# Tuning a nanobody against a DUF427 protein

The target is a DUF427 domain-containing protein from Alphaproteobacteria.

Target sequence: MQGGKQPGPDHPITLEPTNSKVIVRIGSTIVAESSDALLLRETSHQPVFYIPRSDVMMDCLKRSATRTHCPYKGDASYFSVDGGTKDIAWSYVDPFDHMNAIKAYLAFYPDRVDAIETVPM

Starting nanobody, numbered sequentially: QVQLVESGGGVVQAGGSLRLSCAASGSSVSILKMAWYRQAPGNVRRLVAAIRVGGGEINYEDSVRGRFTISRDNAENTVSLQMNSLKPEDTAIYYCNVSTYNPSRLSYYSSWGQGTQVTVSS

Backbone model:
């Protein structure tokens, strides 16, 4: 999608591949497991892993009606645990062009899952 | 890798008060959020109140708003839940929950206490 604010010195955003496997768990269930996650760093926020949708157990998730807007990334859609915790993950299905690398990837709220762990490869 | 020690549960009559406390300890991690959840028999565990570290944002479940107050002691890494005007519907096991971030491992963890029973008699 065209438009959106460009990241810059006042609001830096970086994306980089990981050298690690990223695992997201709820209880004993692995809901995502990826060696292809992107690490997003944004200004002073904690780092966020964006995980390819193919590496997420999408059958465990249900699309939510929740929507938000980021001036730098675009419109986010949300996913809940089917029969469980609401809005544990978000995704930019049509991000601004400068954020195309995370298109349709999922990111998880660390306080709404039991772990987001890195494992060296 | 955060250890949690909960206290303050018990039996109280409707309209009464209880104060729950949870002390968090552990090394080399940043606490992001401290929270209380509760689980009534036959139900899923549900959020009661949460407080974010740093910005101080507080969230309450609608049914406890105005009756319960969550607070955090910065020096002790202790979260408390002051529960006033208790109702029989508040009867549940209450769990302390702490979300942490380990920057050297780029890893996020959620830790739970063992739970403390709160029983409100009518």
């Amino acid at each position: 999608m065209q438009g959106g604010k460009q990241p810059g010195p006042d609001h830096p955003i970086t994306l980089e591949p990981t050298n690690s496997k990223v695992i997201v768990r709820i209880g004993s269930t692995i809901v995502a497991e990826s060696s292809d996650a992107l690490l997003l760093r944004e200004t002073s926020h904690q780092p966020v892993f964006y995980i390819p949708r193919s590496d997420v157990m999408m059958d465990c998730l249900k699309r939510s009606a929740t929507r938000t807007h980021c001036p730098y990334k675009g419109d986010a859609s949300y996913f809940s645990v089917d029969g469980g915790t609401k809005d544990i993950a978000w995704s930019y299905v049509d991000p601004f062009d400068h954020m195309n690398a995370i298109k349709a990837y999922l990111a998880f709220y660390p306080d709404r899952v039991d772990a987001i762990e890195t494992v060296p490869m | 890798q955060v250890q949690l020690v909960e206290s303050g549960g018990g039996v109280v009559q409707a309209g009464g008060s209880l104060r729950l406390s949870c002390a968090a300890s552990g090394s080399s991690v940043s606490i992001l959020k401290m929270a209380w959840y509760r689980q009534a028999p036959g139900n899923v565990r549900r959020l009661v109140a949460a407080i974010r570290v740093g910005g101080g944002e507080i969230n309450y479940e609608d049914s406890v708003r105005g009756r319960f107050t969550i607070s955090r002691d910065n020096a002790e890494n202790t979260v408390s839940l002051q529960m006033n005007s208790l109702k029989p519907e508040d009867t549940a096991i209450y769990y302390c929950n702490v979300s942490t971030y380990n920057p050297s491992r780029l890893s996020y963890y959620s830790s739970w206490g063992q739970g403390t029973q709160v029983t409100v008699s009518s």

All structures and binding outcomes here are computed predictions, and none has been measured.

## G54A and S110N

Problem: The binder's Gly54, in CDR2, has no steady target contact. Its Ser110, in CDR3, packs against target Asp114 and forms a backbone hydrogen bond with it. Do G54A and S110N push predicted affinity up or down?

Solution: Neither, it seems, so the starting design remains the running best. Asn110 adds hydrogen bonds to the backbone of target Pro110 and Val113, while Ala54 stays uninvolved. Binder Ser99 loses its packing on target Asp111, perhaps offsetting the gain.

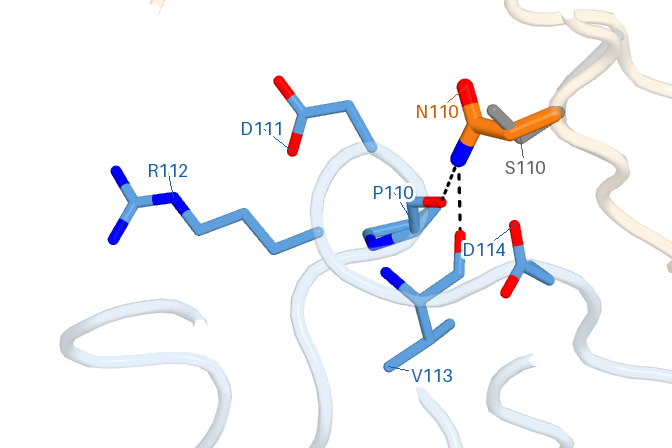
S110N near target Pro110, Val113 and Asp114, with the old side chain gray, the new orange and the target blue. In every panel, a dashed line is a polar contact in that particular model; some don't hold up in repeat predictions, and the text doesn't count them.

## S99D and Y109L

Problem: In CDR3, Ser99 packs against target Asp111, while Tyr109 rests on target Ala115 and Glu117, hydrogen-bonding to the latter. Would I regret ordering S99D with Y109L?

Solution: Probably; predicted binding gets much worse, and the variant cannot be placed reliably. Asp99 may repel target Asp111, although losing the tyrosine could also matter.

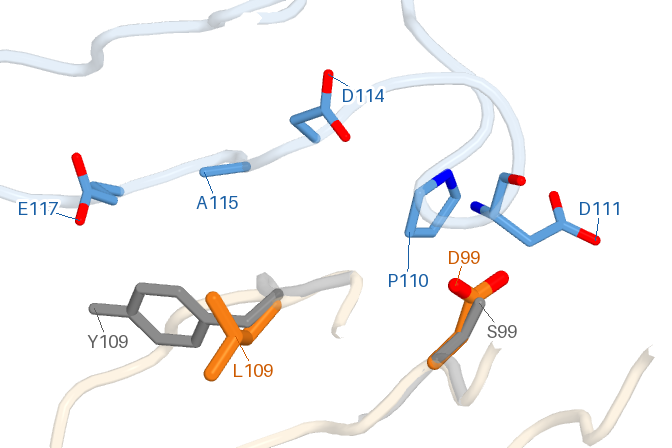
S99D and Y109L overlaid on the earlier pose, near target Asp111, Ala115 and Glu117.

## L32D, R105L and Y108M

Problem: CDR1's Leu32 touches target Gln46, and CDR3's Arg105 hydrogen-bonds through its backbone to target Thr118. Binder Tyr108 packs against target Gln46, Pro110 and Ile116, and hydrogen-bonds to the backbones of Pro47 and Ile116. Estimate whether L32D, R105L and Y108M improve, impair or maintain binding.

Solution: They likely impair it severely, leaving no dependable model of the complex. The well-connected tyrosine is the chief suspect, but three simultaneous changes obscure the cause.

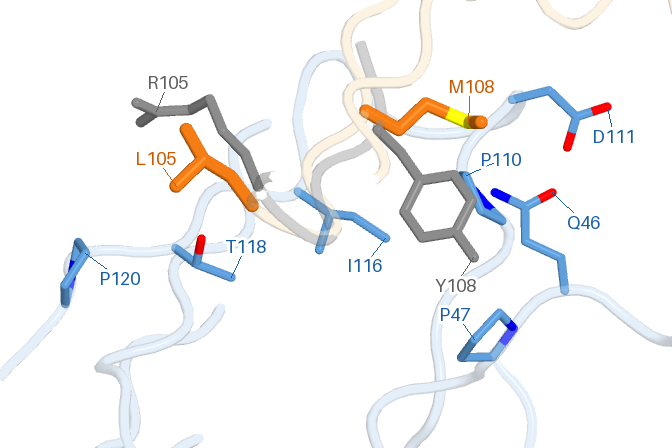
Y108M and R105L near target Pro47, Ile116 and Thr118.

## L106F, Y108E and S110R

Problem: CDR3's Leu106 leans on target Phe49, Tyr108 lies against target Pro110 and Ile116, and Ser110 pairs with target Asp114. Which way do L106F, Y108E and S110R move predicted affinity?

Solution: Far down, with no clear binding mode. Glu108 would put a charge among largely nonpolar neighbours, though the other changes may contribute.

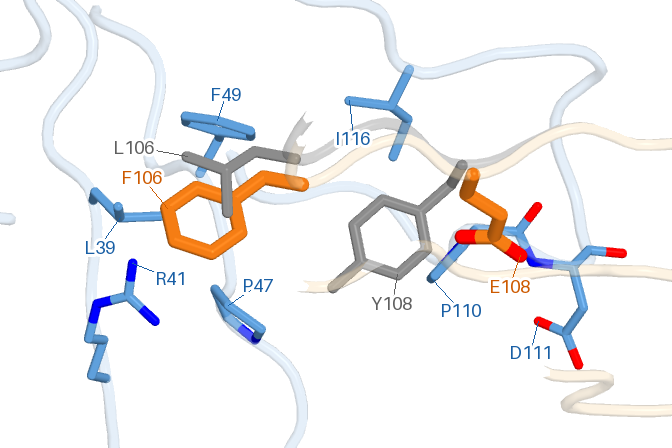
L106F and Y108E overlaid on the earlier pose, near target Phe49, Pro110 and Ile116.

## Y108I

Problem: Binder Tyr108 both packs against the target and hydrogen-bonds to it. Is Y108I alone an order I'd regret?

Solution: Probably; predicted binding collapses and the placement becomes uncertain. Hydrophobicity alone seems insufficient, since isoleucine lacks both the flat ring and the hydroxyl that can reach target Pro47's backbone.

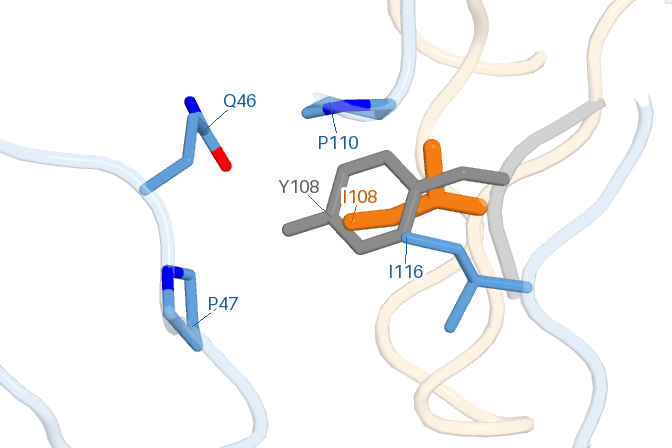
Y108I near target Gln46, Pro47, Pro110 and Ile116.

## S107R

Problem: CDR3's Ser107 hydrogen-bonds to the backbone of target Thr118. Does S107R improve, impair or maintain binding?

Solution: It likely impairs binding greatly, and no convincing complex emerges. Despite the nearby negative charge of target Glu117, arginine may be too bulky this close to the target's strand.

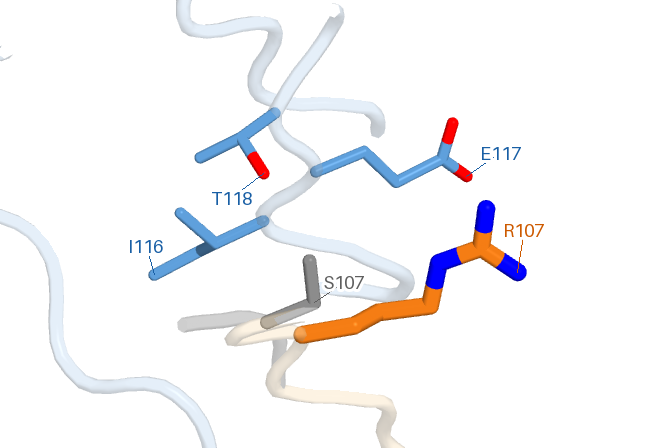
S107R beside target Ile116, Glu117 and Thr118.

## R52W and R105L

Problem: CDR2's Arg52 forms a salt bridge with target Asp111, and Arg105's backbone bonds to target Thr118. What's your view: do R52W and R105L raise or lower predicted affinity?

Solution: They lower it. The variant has no reliable placement, so contacts cannot explain the drop or assign it to either change.

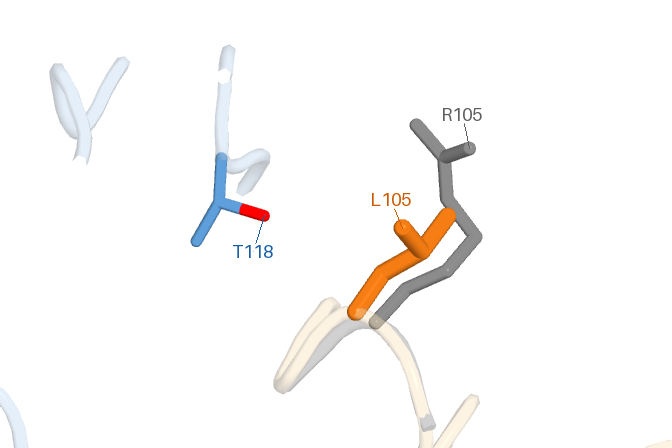
R105L beside target Thr118.

## S104E and R105L

Problem: CDR3's Ser104 makes no lasting contact, while neighbouring Arg105 holds target Thr118 through its backbone. Would I regret S104E with R105L?

Solution: No, predicted binding improves, and this variant becomes the running best. Leu105 keeps the backbone bond, which needs no particular side chain, and Glu104 has no steady partner. These contacts leave the gain unexplained.

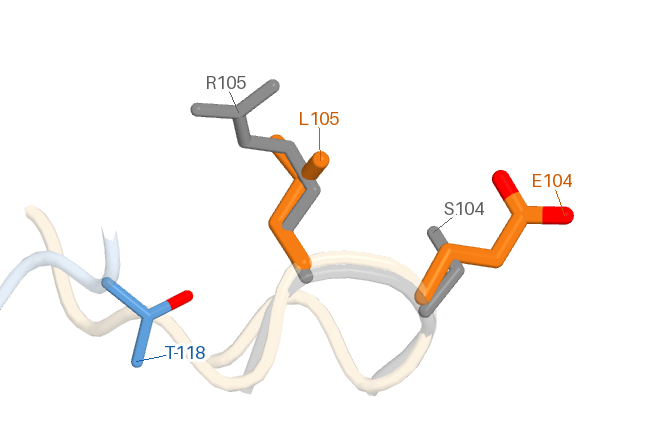
S104E and R105L near target Thr118.

## Y101P and Y108I

Problem: CDR3's Tyr101 covers target Gln46 and Pro47, which Tyr108 also contacts. Estimate the effect of Y101P with Y108I.

Solution: Binding is likely much impaired, with no trustworthy arrangement. Y108I was already damaging alone, so this says little about proline.

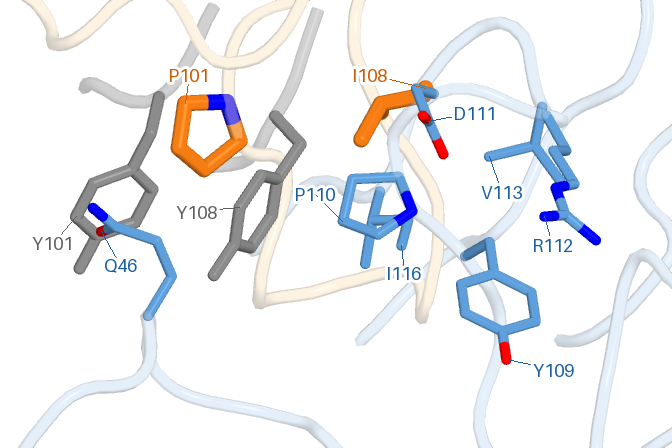
Y101P and Y108I overlaid on the earlier pose, near target Gln46, Pro110 and Ile116.

## S99L and Y101F

Problem: Binder Ser99 touches target Asp111, and Tyr101 packs on target Gln46 and Pro47. Do S99L and Y101F send predicted affinity up or down?

Solution: Up, and both join the running best. Leu99 reaches target Pro110 as well as Asp111, while Phe101 retains only Pro47. Binder Leu106 and Tyr109 pick up packing on target Phe49 and Ala115, respectively. Better nonpolar coverage plausibly helps, though neither change is isolated.

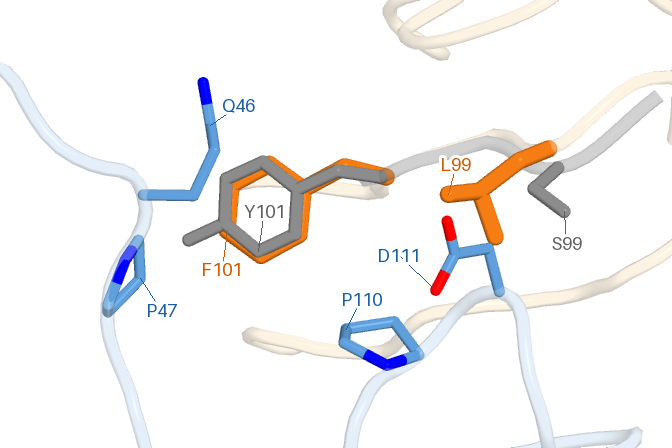
S99L and Y101F near target Gln46, Pro47, Pro110 and Asp111.

## R52W

Problem: Binder Arg52 still forms its salt bridge with target Asp111. Is R52W alone something I'd regret ordering?

Solution: No, it improves predicted binding and is carried forward. Trp52 packs against that aspartate, perhaps offering useful surface while binder Lys33 supplies the countercharge. R52W with R105L fared worse earlier, so the surrounding sequence apparently matters.

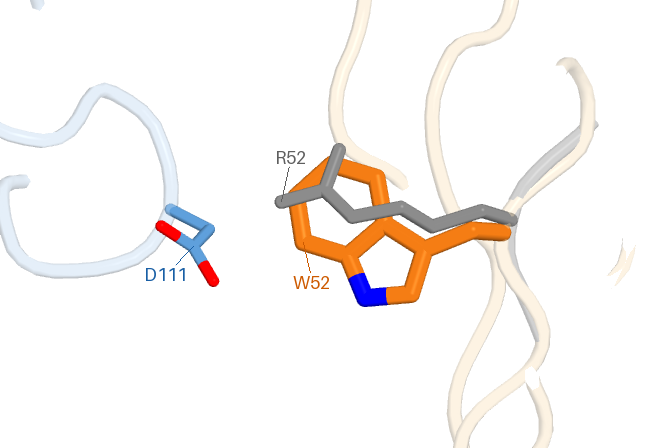
R52W beside target Asp111.

## W52T and Y108R

Problem: Binder Trp52 covers target Asp111, and Tyr108 spans target Gln46, Pro47, Pro110 and Ile116. Do W52T and Y108R improve, impair or maintain binding?

Solution: They likely impair it badly, and the position on the target becomes doubtful. Threonine offers less surface, and arginine probably substitutes poorly for the tyrosine ring.

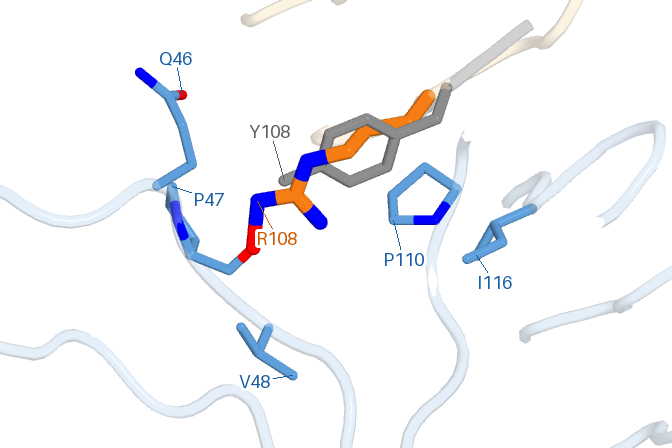
Y108R near target Gln46, Pro47, Pro110 and Ile116.

## K33R, S107T and S110N

Problem: CDR1's Lys33 forms a salt bridge with target Asp111, Ser107 bonds to target Thr118's backbone, and Ser110 pairs with target Asp114. Where do K33R, S107T and S110N take predicted affinity?

Solution: Up, giving a new running best. Arg33 keeps the salt bridge and adds packing. Thr107 trades its hydrogen bond for packing on target Glu117, which binder Tyr109 stops packing against. Asn110 again adds bonds to the backbone of target Pro110 and Val113. Any of these could help, although S110N brought no gain alongside G54A.

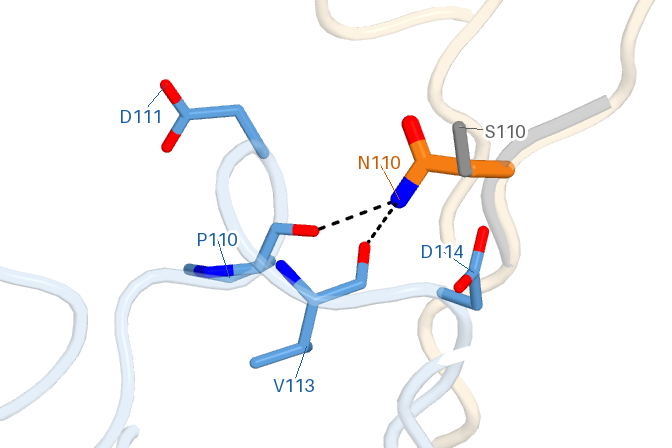
S110N near target Pro110, Val113 and Asp114.

## R33L

Problem: Binder Arg33 packs against target Asp111 and pairs with its charge. Would I regret R33L?

Solution: Probably; predicted binding gets worse. Leu33 only grazes the aspartate. With Trp52 in place, this change removes the remaining salt bridge to that residue, which likely explains the loss.

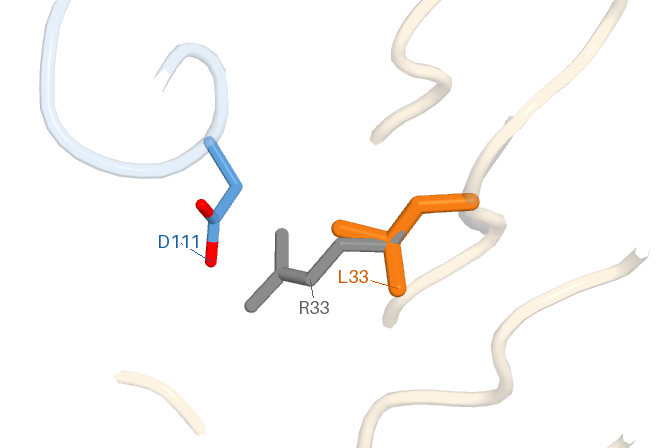
R33L beside target Asp111.

## L99P, L105E and Y108H

Problem: Binder Leu99 packs on target Pro110 and Asp111, Leu105 bonds to target Thr118, and Tyr108 sits against target Pro110 and Ile116. Estimate the effect of L99P, L105E and Y108H.

Solution: They likely impair binding severely, with no settled binding mode. Histidine may be too short to replace tyrosine, proline may distort CDR3, and glutamate adds charge near an acidic strand.

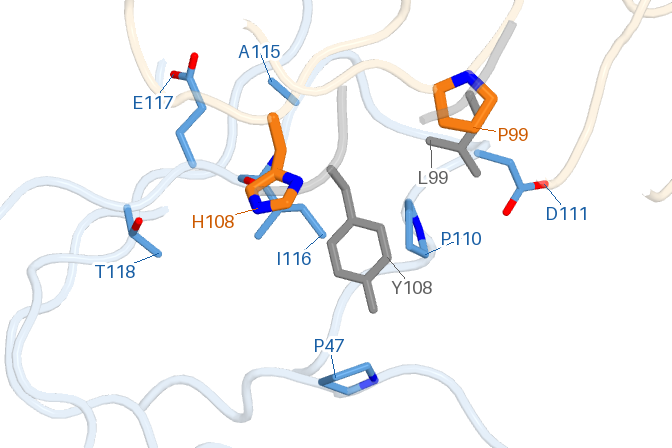
L99P and Y108H overlaid on the earlier pose, near target Pro110, Asp111 and Ile116.

## L99Q, L105V and L106F

Problem: Three binder leucines, 99, 105 and 106, meet target Pro110 and Asp111, Thr118, and Phe49, respectively. Do L99Q, L105V and L106F push predicted affinity up or down?

Solution: Sharply down, and the modelled complex is unreliable. Gln99 may weaken nonpolar packing or Phe106 may crowd the target, but the effects cannot be separated.

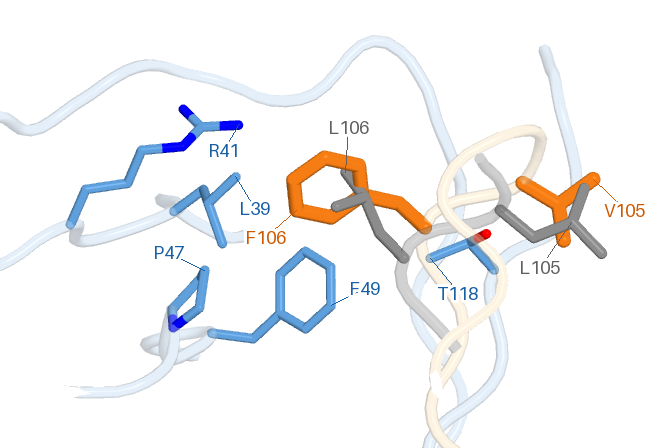
L105V and L106F near target Leu39, Phe49 and Thr118.

## F101L and N110Q

Problem: Binder Phe101 rests on target Pro47, while Asn110 bonds to the backbone of target Pro110, Val113 and Asp114. Would I regret F101L with N110Q?

Solution: Probably; predicted binding is far weaker. Leu101 leaves Pro47 and merely brushes target Gln46. The longer Gln110 shifts a hydrogen bond from target Pro110 to Asp111, and its packing from Asp114 to Asp111. Binder Leu106 gains contacts with target Leu39 and Pro47, apparently too little to compensate.

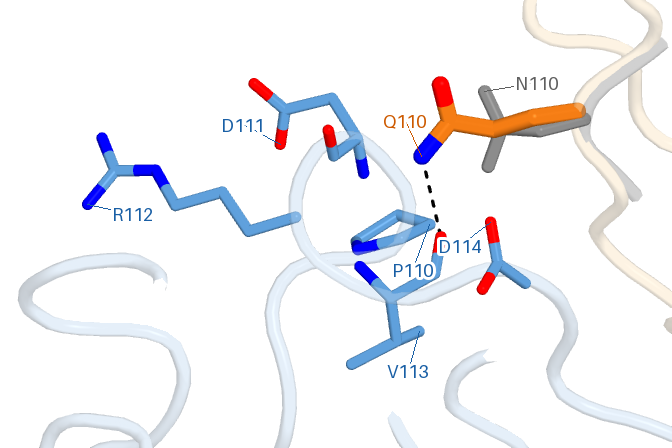
N110Q near target Pro110, Asp111, Val113 and Asp114.

## R33Q and L106W

Problem: Binder Arg33 pairs with target Asp111, and Leu106 packs against target Phe49. Do R33Q and L106W improve, impair or maintain binding?

Solution: They likely impair it greatly, leaving no credible placement. Glutamine cannot form the salt bridge, and tryptophan may be too large.

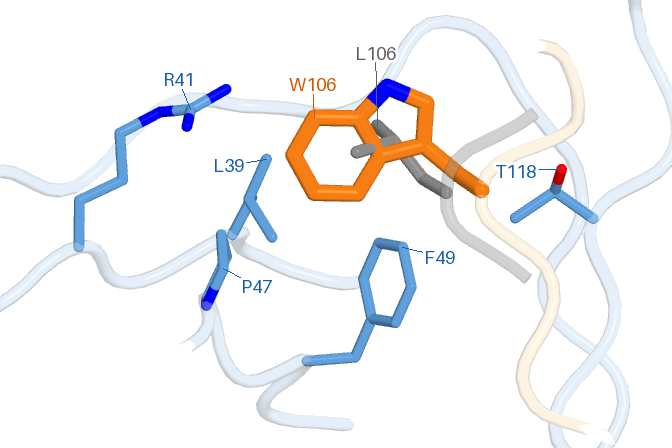
L106W near target Leu39, Arg41 and Phe49.

## What this target wants

The best design carries K33R, R52W, S99L, Y101F, S104E, R105L, S107T and S110N. It has a confidently modelled interface and is predicted to bind far better than the start.

Final sequence: QVQLVESGGGVVQAGGSLRLSCAASGSSVSILRMAWYRQAPGNVRRLVAAIWVGGGEINYEDSVRGRFTISRDNAENTVSLQMNSLKPEDTAIYYCNVLTFNPELLTYYNSWGQGTQVTVSS

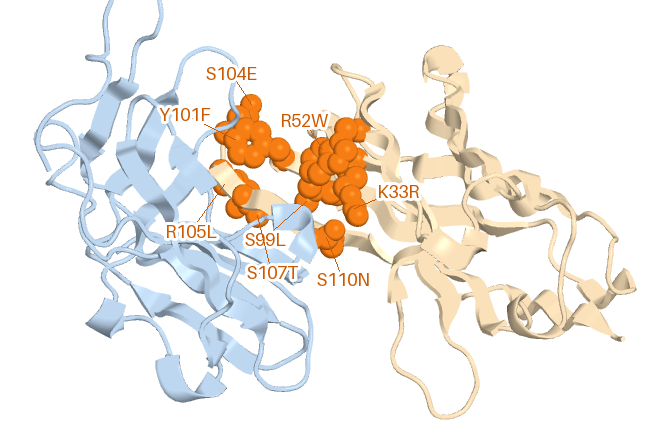
The final complex, target pale blue and binder pale orange, with changed side chains as orange spheres.

The predictions favor a CDR3 that lies along the target's strand from Asp114 to Thr118, held by backbone hydrogen bonds from binder positions 105, 108 and 110. Tyr108 appears to be the anchor, as every variant replacing it fares far worse.

Around target Asp111, they favor a positive side chain at binder position 33 and tryptophan at 52. Support for the other positions comes mostly from combined changes: leucine at 99 against target Pro110, an aromatic ring at 101 over target Pro47, leucine at 106 against target Phe49, a small residue at 107, and asparagine at 110 to reach the target's backbone.

The predictions argue against neutralizing binder position 33 or putting arginine at 107 and, less certainly, against aromatic bulk at 106 or an acid at 99.